User: What chemical problem does a binder face at this site on MutT, the DNA mismatch repair protein from Devosia sp. Root436? Here are the target and a 93-residue starting minibinder.

Target: MQKRPSSRLLVLNGEQHVLLFKFEHKRGPLAGQAFWATPGGGVDEGESFEDAARRELYEEVGMRVSEIGMQVAQRTAIFAMPTGEMVEADERYFLVRAETGAAVSHEYWTELEREVMAAHRWWSPAEIQSANEQIWPEDVSKMLIDAGAWPSIS

Starting binder: SKKEELDEIVDEVVDEVVEEMKEEKIKEFDILKAFEALGKKLPEKGVYDLDIRFMMQFFAAEKLMKRLPKIFDSEKLRKQFQQNIIQLILSLI

Co-folded model of the target and the binder:
């Protein structure tokens, strides 16, 4: 089974809110529905997960960093390509802290990103817990708790 | 029209997959198996751009879900379908 490596980013601002991008389905059976997902993207040939994380952070968020944070989580999942081929997603998550007042830039979004990505929002821990919209990854709160960035819920 | 042509092809593929499932007496069906079966059948009907192929496959999977409600948990299948679409979108960006 072919693997599809990607680097995803848990970007926290000074209030410890996490950055998510909103994706809207414009066509098909899910048209009109939306979900929120962490920044990130595929690892290019010859690229490390860390280098991909830095590149995607710049491309999707507009942030340049000299060093990317530690990998704090990994998710794997099997999904189907439109060809019917089964592939294994290998998602590795990196914690990044943004400067207070940092602005998110959409300037370097690809054409596909501009077609499907609608907005961004900084989400508090409470907002994630009470969310009525779908959040990806579904366990984003657990990842941030395990990384020591968010308080445990008891 | 081209939309009508594609819908007829989708219907034909769905019919063929349903017949194969009956012959194989499949005990459990999920969205991954639906995508796999459709992915094998669609190339037999023509060559399509990837985005069109994506849409045909998702419409076909939805039609299968409507035809097999007694065998499968429809809420489970819808959740798997949504997760697969999210994974696919995120893998392309």
């Amino acid at each position: 089974m072919q693997k599809r490596p990607s680097s995803r980013l848990l970007v926290l601002n000074g209030e410890q809110h996490v950055l998510l991008f909103k994706f809207e389905h414009k066509r098909g059976p899910l048209a009109g529905q939306a979900f929120w997902a962490t920044p990130g993207g595929g690892v290019d040939e010859g690229e490390s997960f860390e280098d991909a994380a830095r590149r995607e952070l710049y491309e999707e968020v507009g942030m340049r960093v000299s060093e990317i944070g530690m990998q704090v989580a990994q998710r794997t999942a099997i999904f189907a390509m439109p060809t019917g081929e089964m592939v294994e997603a290998d998602e590795r998550y990196f914690l990044v802290r943004a400067e207070t007042g940092a602005a998110v830039s959409h300037e370097y979004w690809t054409e596909l990103e501009r077609e499907v990505m609608a907005a961004h929002r900084w989400w508090s821990p409470a907002e994630i817990q009470s969310a009525n919209e779908q959040i990806w990854p579904e366990d984003v709160s657990k990842m941030l708790i395990d990384a020591g960035a968010w308080p445990s819920i008891s | 029209s081209k939309k009508e042509e594609l819908d007829e092809i989708v219907d034909e593929v769905v019919d063929e997959v349903v017949e194969e499932m009956k012959e194989e007496k499949i005990k459990e069906f999920d969205i991954l198996k639906a995508f796999e079966a459709l992915g094998k059948k669609l190339p037999e009907k023509g060559v399509y751009d990837l985005d069109i192929r994506f849409m045909m496959q998702f419409f076909a999977a939805e039609k299968l879900m409507k035809r097999l409600p007694k065998i499968f948990d429809s809420e489970k299948l819808r959740k798997q379908f949504q997760q697969n679409i999210i994974q696919l979108i995120l893998s392309l960006i």

Advisor: It has to cover exposed hydrophobic side chains on strands and loops while accommodating the charges and backbone groups among them. The binder's fifth helix lies against target F23, F35, F79 and W136, its third meets the loops carrying P29 and P82, and its second touches M86. All structures and binding effects here are computed, not measured.

User: Is L32K+L90I+S91A in the binder likely to hurt the interaction?

Advisor: Yes, it likely does, and the mutant has no reliable pose. Originally, L32 packs against target I78, F79 and M86, L90 against F23, A37 and W136, and S91 against F79. Lysine may suit that first hydrophobic patch poorly, but the three effects cannot be separated.

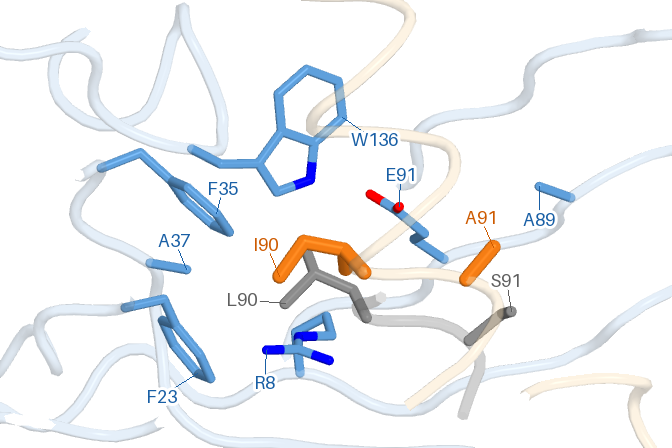
L90I and S91A near target F23, F35 and W136, with old side chains gray, new ones orange and target residues blue. The close-ups each come from a single predicted structure, whose polar contacts are dashed; only those that persist from model to model count as bonds in the text.

User: How should L32W+F54W+K79L rank against the current lead?

Advisor: Below it in predicted binding, again with an uncertain pose. Tryptophans might crowd the places where L32 meets target F79 and F54 meets P82. Binder K79 only grazes target E138 beforehand.

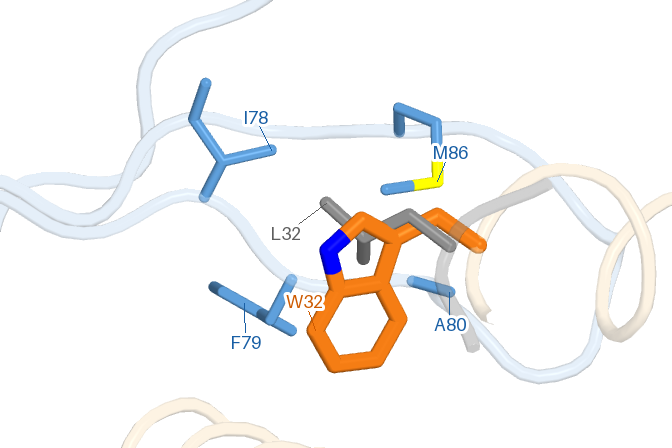
L32W beside target I78, F79 and M86.

User: Is L88M expected to increase affinity?

Advisor: Yes, an increase is expected, and it becomes the current lead. Methionine keeps leucine's contacts with target M81 and P82 and adds A80, while binder F58 gains target L30. A longer, unbranched side chain probably follows this surface more closely.

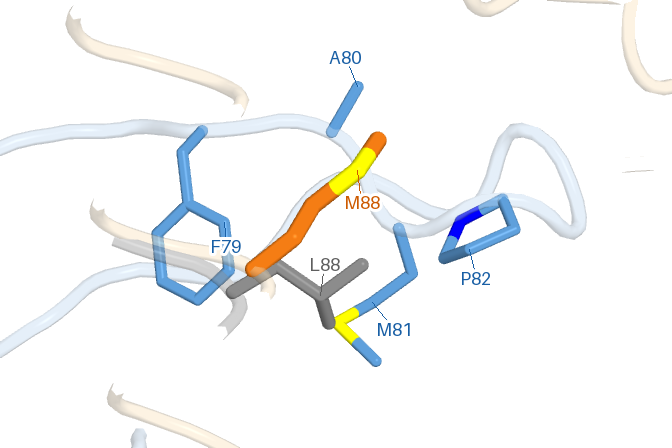
L88M with target A80, M81 and P82.

User: Tell me what N84S does to affinity.

Advisor: It lowers the predicted affinity. N84 rests on target F79 and A80 and hydrogen-bonds to the A80 backbone. Serine holds no lasting contact, presumably because it is too short, and binder M88 also loses target M81.

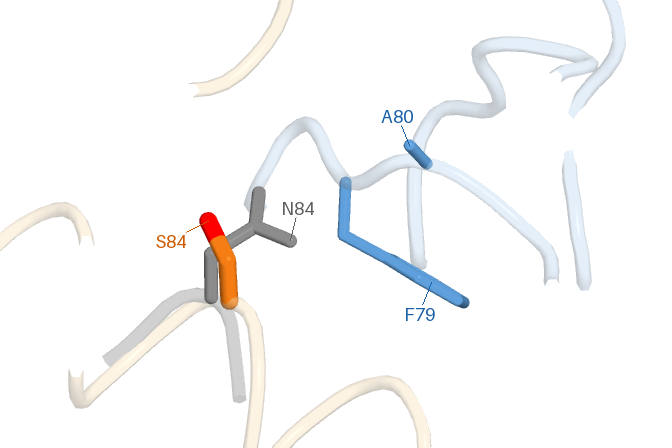
N84S beside target F79 and A80.

User: Would Q83N make a stronger or weaker binder?

Advisor: Neither; predicted binding is comparable, so the lead stands. Glutamine hydrogen-bonds to target E138, whereas asparagine bonds to Q134 and touches W136. The new contacts seem to compensate for the old one.

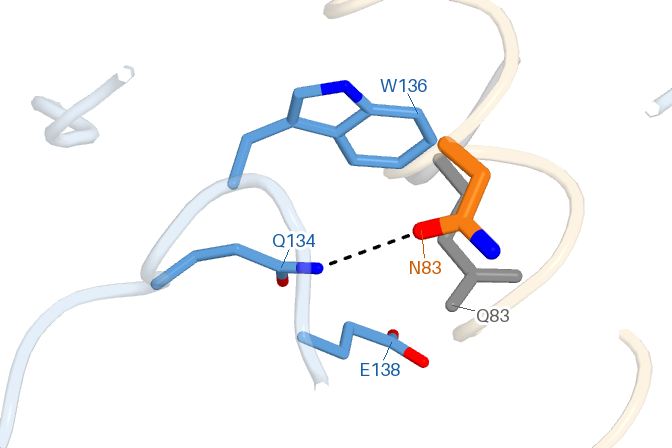
Q83N among target Q134, W136 and E138.

User: Is E36R+Q87E+L90K likely to hurt?

Advisor: Yes, badly, in the prediction, and no dependable pose emerges. In the lead, E36 touches target M86, Q87 lies on F79 and W136, and L90 contacts R8, F23, A37 and W136. Burying new charges against aromatic rings could be costly, though no substitution is isolated.

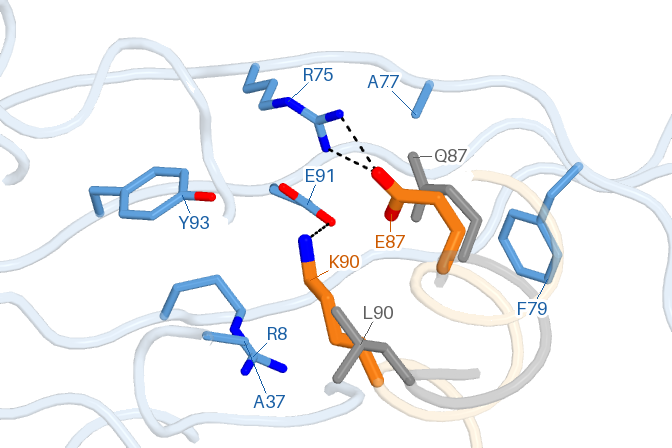
L90K and Q87E near target R8, A37, F79 and E91.

User: Where does E36H+L50M+Q83H rank?

Advisor: Level with the current lead in predicted binding, so it is not kept. H36 retains target M86 and adds a hydrogen bond to the G84 backbone, M50 reaches T83, and H83 bonds to E138 while touching W136. These extra contacts bring no evident net gain.

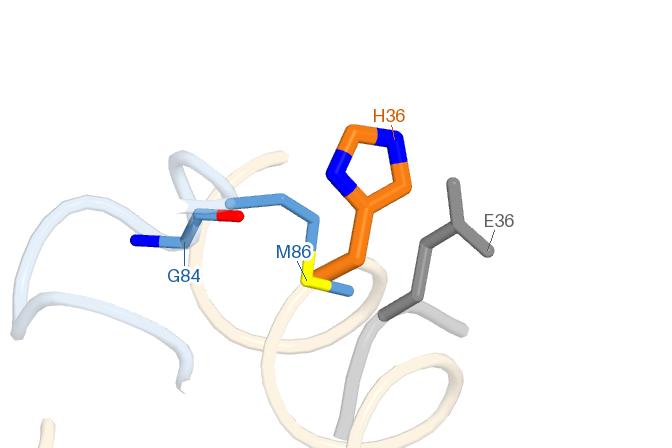
E36H beside target G84 and M86.

User: Should L32I+G39D+M55I increase affinity?

Advisor: No, a decrease is expected, and the binder shifts. Position 32 trades target I78 and F79 for G84, position 55 moves from R27 to E115, and D39 hardly touches the target. Binder F58 also loses target P29 and L30. Lost hydrophobic packing may explain the decline, whichever substitution triggers it.

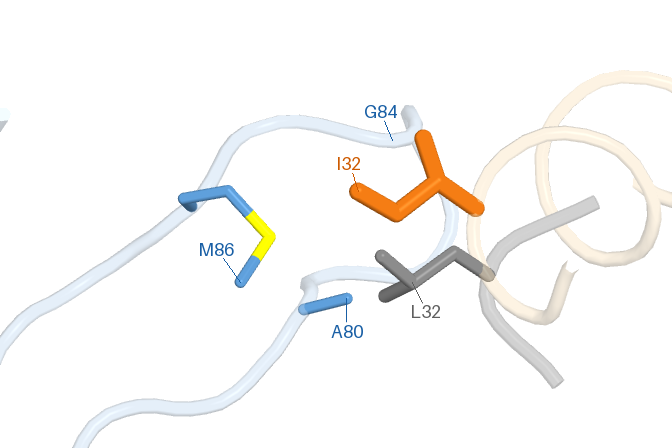
L32I near target A80, G84 and M86, with the old binder superimposed on the new pose.

User: What does Q83H alone do to affinity?

Advisor: It leaves the predicted affinity about unchanged, and the lead stays. Histidine preserves the hydrogen bond to target E138 and adds packing on W136, while binder Q87 gains a bond to target E91. Position 83 appears to accept several polar side chains.

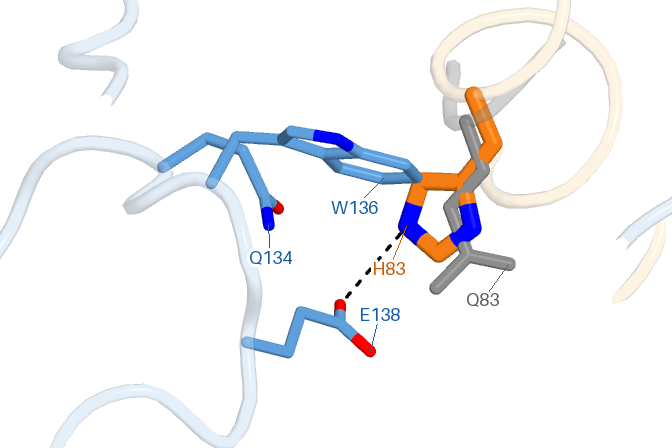
Q83H with target Q134, W136 and E138.

User: Would you call K40Y+F58Y+S91F stronger or weaker?

Advisor: Weaker, as modelled. F91 keeps target R4 and F79 and adds S6 and G42, but Y58 leaves P29 and L30 for R27 and G28. Position 40 remains peripheral. Binder F59 also loses target P29, so the loosened hold on that loop may outweigh the additions.

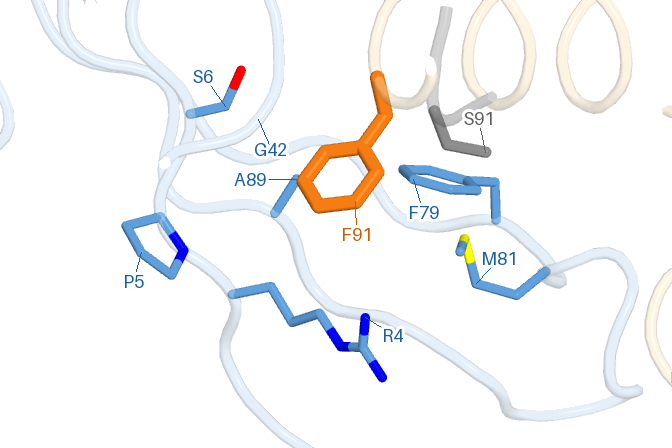
S91F near target R4, S6, G42 and F79.

User: Is I89E likely to hurt the interaction?

Advisor: No, it should help greatly, and this mutant becomes the current lead. Isoleucine packs on target F35, whereas glutamate hydrogen-bonds to H25 and touches V116. Binder F59, E62 and I85 also adjust their contacts along target R27 to P29. A carboxylate probably suits this spot because the histidine offers it a polar partner.

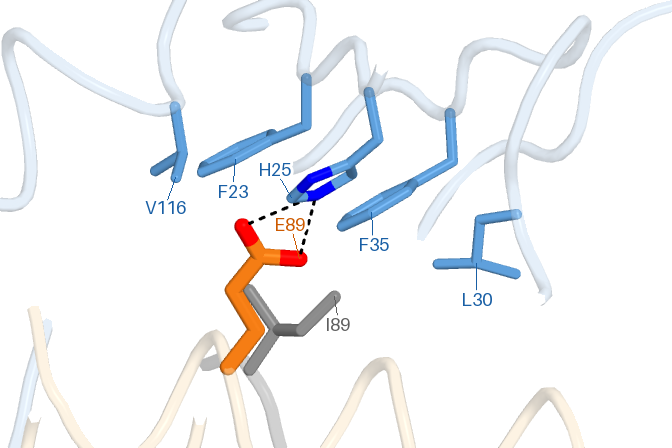
I89E with target H25, F35 and V116.

User: How does L32K+D51I+Q82K rank against that lead?

Advisor: Far below it in predicted binding, with a shifted pose. K32 gives up leucine's contacts with target I78, F79 and M86, and I51 finds no steady partner. K82 keeps L30 and adds Q134, but binder F54 loses target P82. Disrupted hydrophobic packing is a plausible cause.

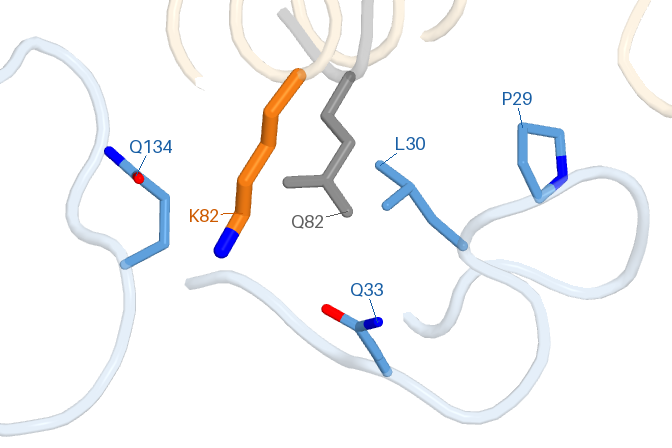
Q82K near target L30, Q33 and Q134.

User: Is F58L expected to raise affinity?

Advisor: No, a decrease is expected. The phenyl ring spans target H25, G28, P29 and L30, while leucine only brushes P29. This loop seems to need a broad, flat side chain against it.

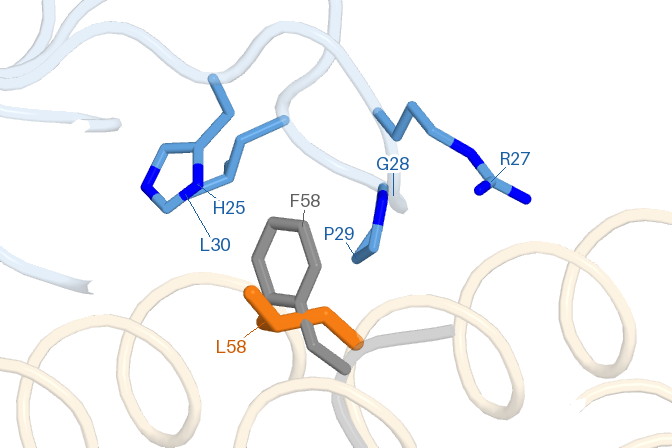
F58L beside target H25, G28, P29 and L30.

User: Tell me what N84F+Q87W+E89L does.

Advisor: It sharply lowers predicted affinity and leaves the pose unresolved. The new side chains cannot reproduce N84's hydrogen bond to the target A80 backbone or E89's to H25, and tryptophan may crowd Q87's place by F79 and W136. Their individual shares are unknown.

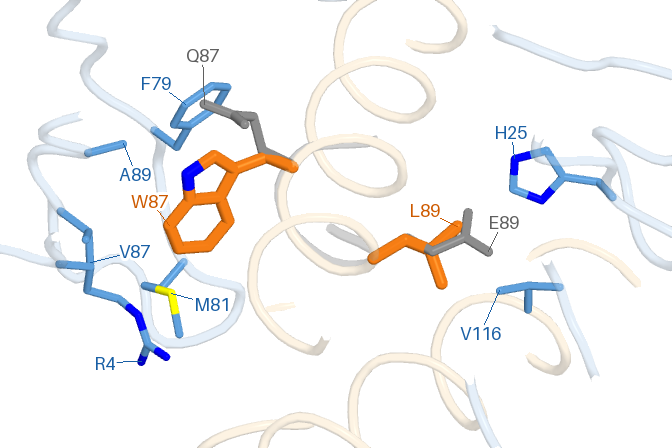
Q87W and E89L near target H25, F79 and V116.

User: Would E62Y give a stronger or weaker binder?

Advisor: Much weaker, by prediction. Glutamate lies against target G28 and P29, whereas tyrosine contacts L30. Binder F58 loses target H25 and G28, and F59 loses R27, suggesting that the bulky ring disturbs how the third helix meets this loop.

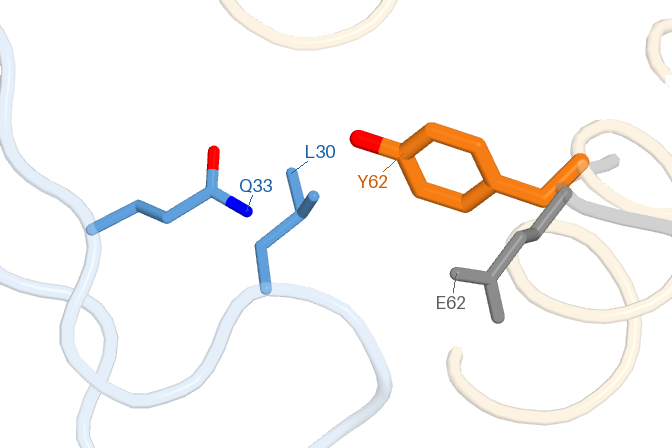
E62Y near target L30 and Q33, with the old binder superimposed on the new pose.

User: Is E36S+R53L+I85L likely to hurt?

Advisor: No, it should help, and it becomes the current lead. S36 keeps target M86 and adds a hydrogen bond to the G84 backbone. L53 packs on P82 and T83, which arginine only skims, and L85 retains P29 and L30. Closer coverage of the P82 loop may contribute, but H36 makes the same bond in a mutant with no gain, and none of the three can be credited alone.

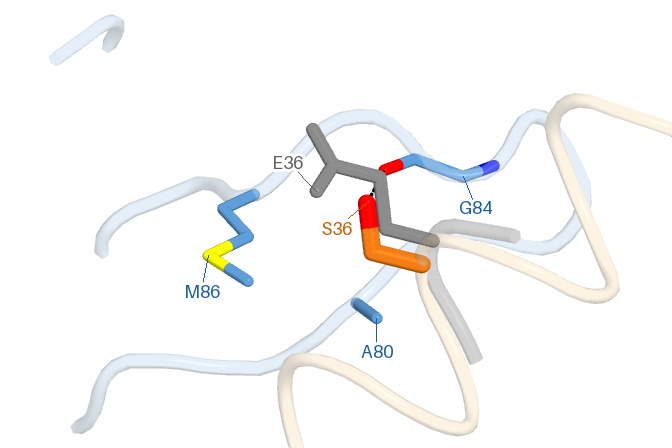
E36S beside target A80, G84 and M86.

User: Which design is best overall, and what does this target want?

Advisor: The best carries E36S+R53L+I85L+L88M+I89E. Its modelled interface is confident, and its predicted binding is far better than the start's.

Final binder: SKKEELDEIVDEVVDEVVEEMKEEKIKEFDILKAFSALGKKLPEKGVYDLDILFMMQFFAAEKLMKRLPKIFDSEKLRKQFQQNLIQMELSLI

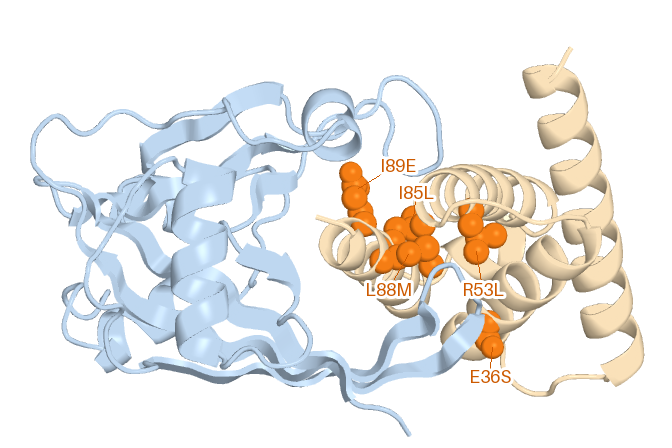
The final complex, with the target pale blue, the binder pale orange and side chains differing from the start as orange spheres.

The predictions favor hydrophobic packing with well-placed polar partners. Single substitutions give the clearest evidence: glutamate at binder position 89 for target H25, asparagine at 84 for the A80 backbone, flexible methionine at 88 against M81 and P82, and phenylalanine at 58 across the P29 loop. Position 83 tolerates glutamine, asparagine or histidine.

Combined substitutions give weaker support for keeping binder L32 on target I78, F79 and M86, L90 on F23, A37 and W136, and Q87 on F79 and W136. The same caution applies to serine at 36 and leucine at 53 and 85.

The predictions argue against shortening the side chains at 58 or 84 and against a bulky ring at 62. Less certainly, they disfavor lysine at 32 or 90, and hydrophobic replacements that remove the hydrogen bonds at 84 and 89.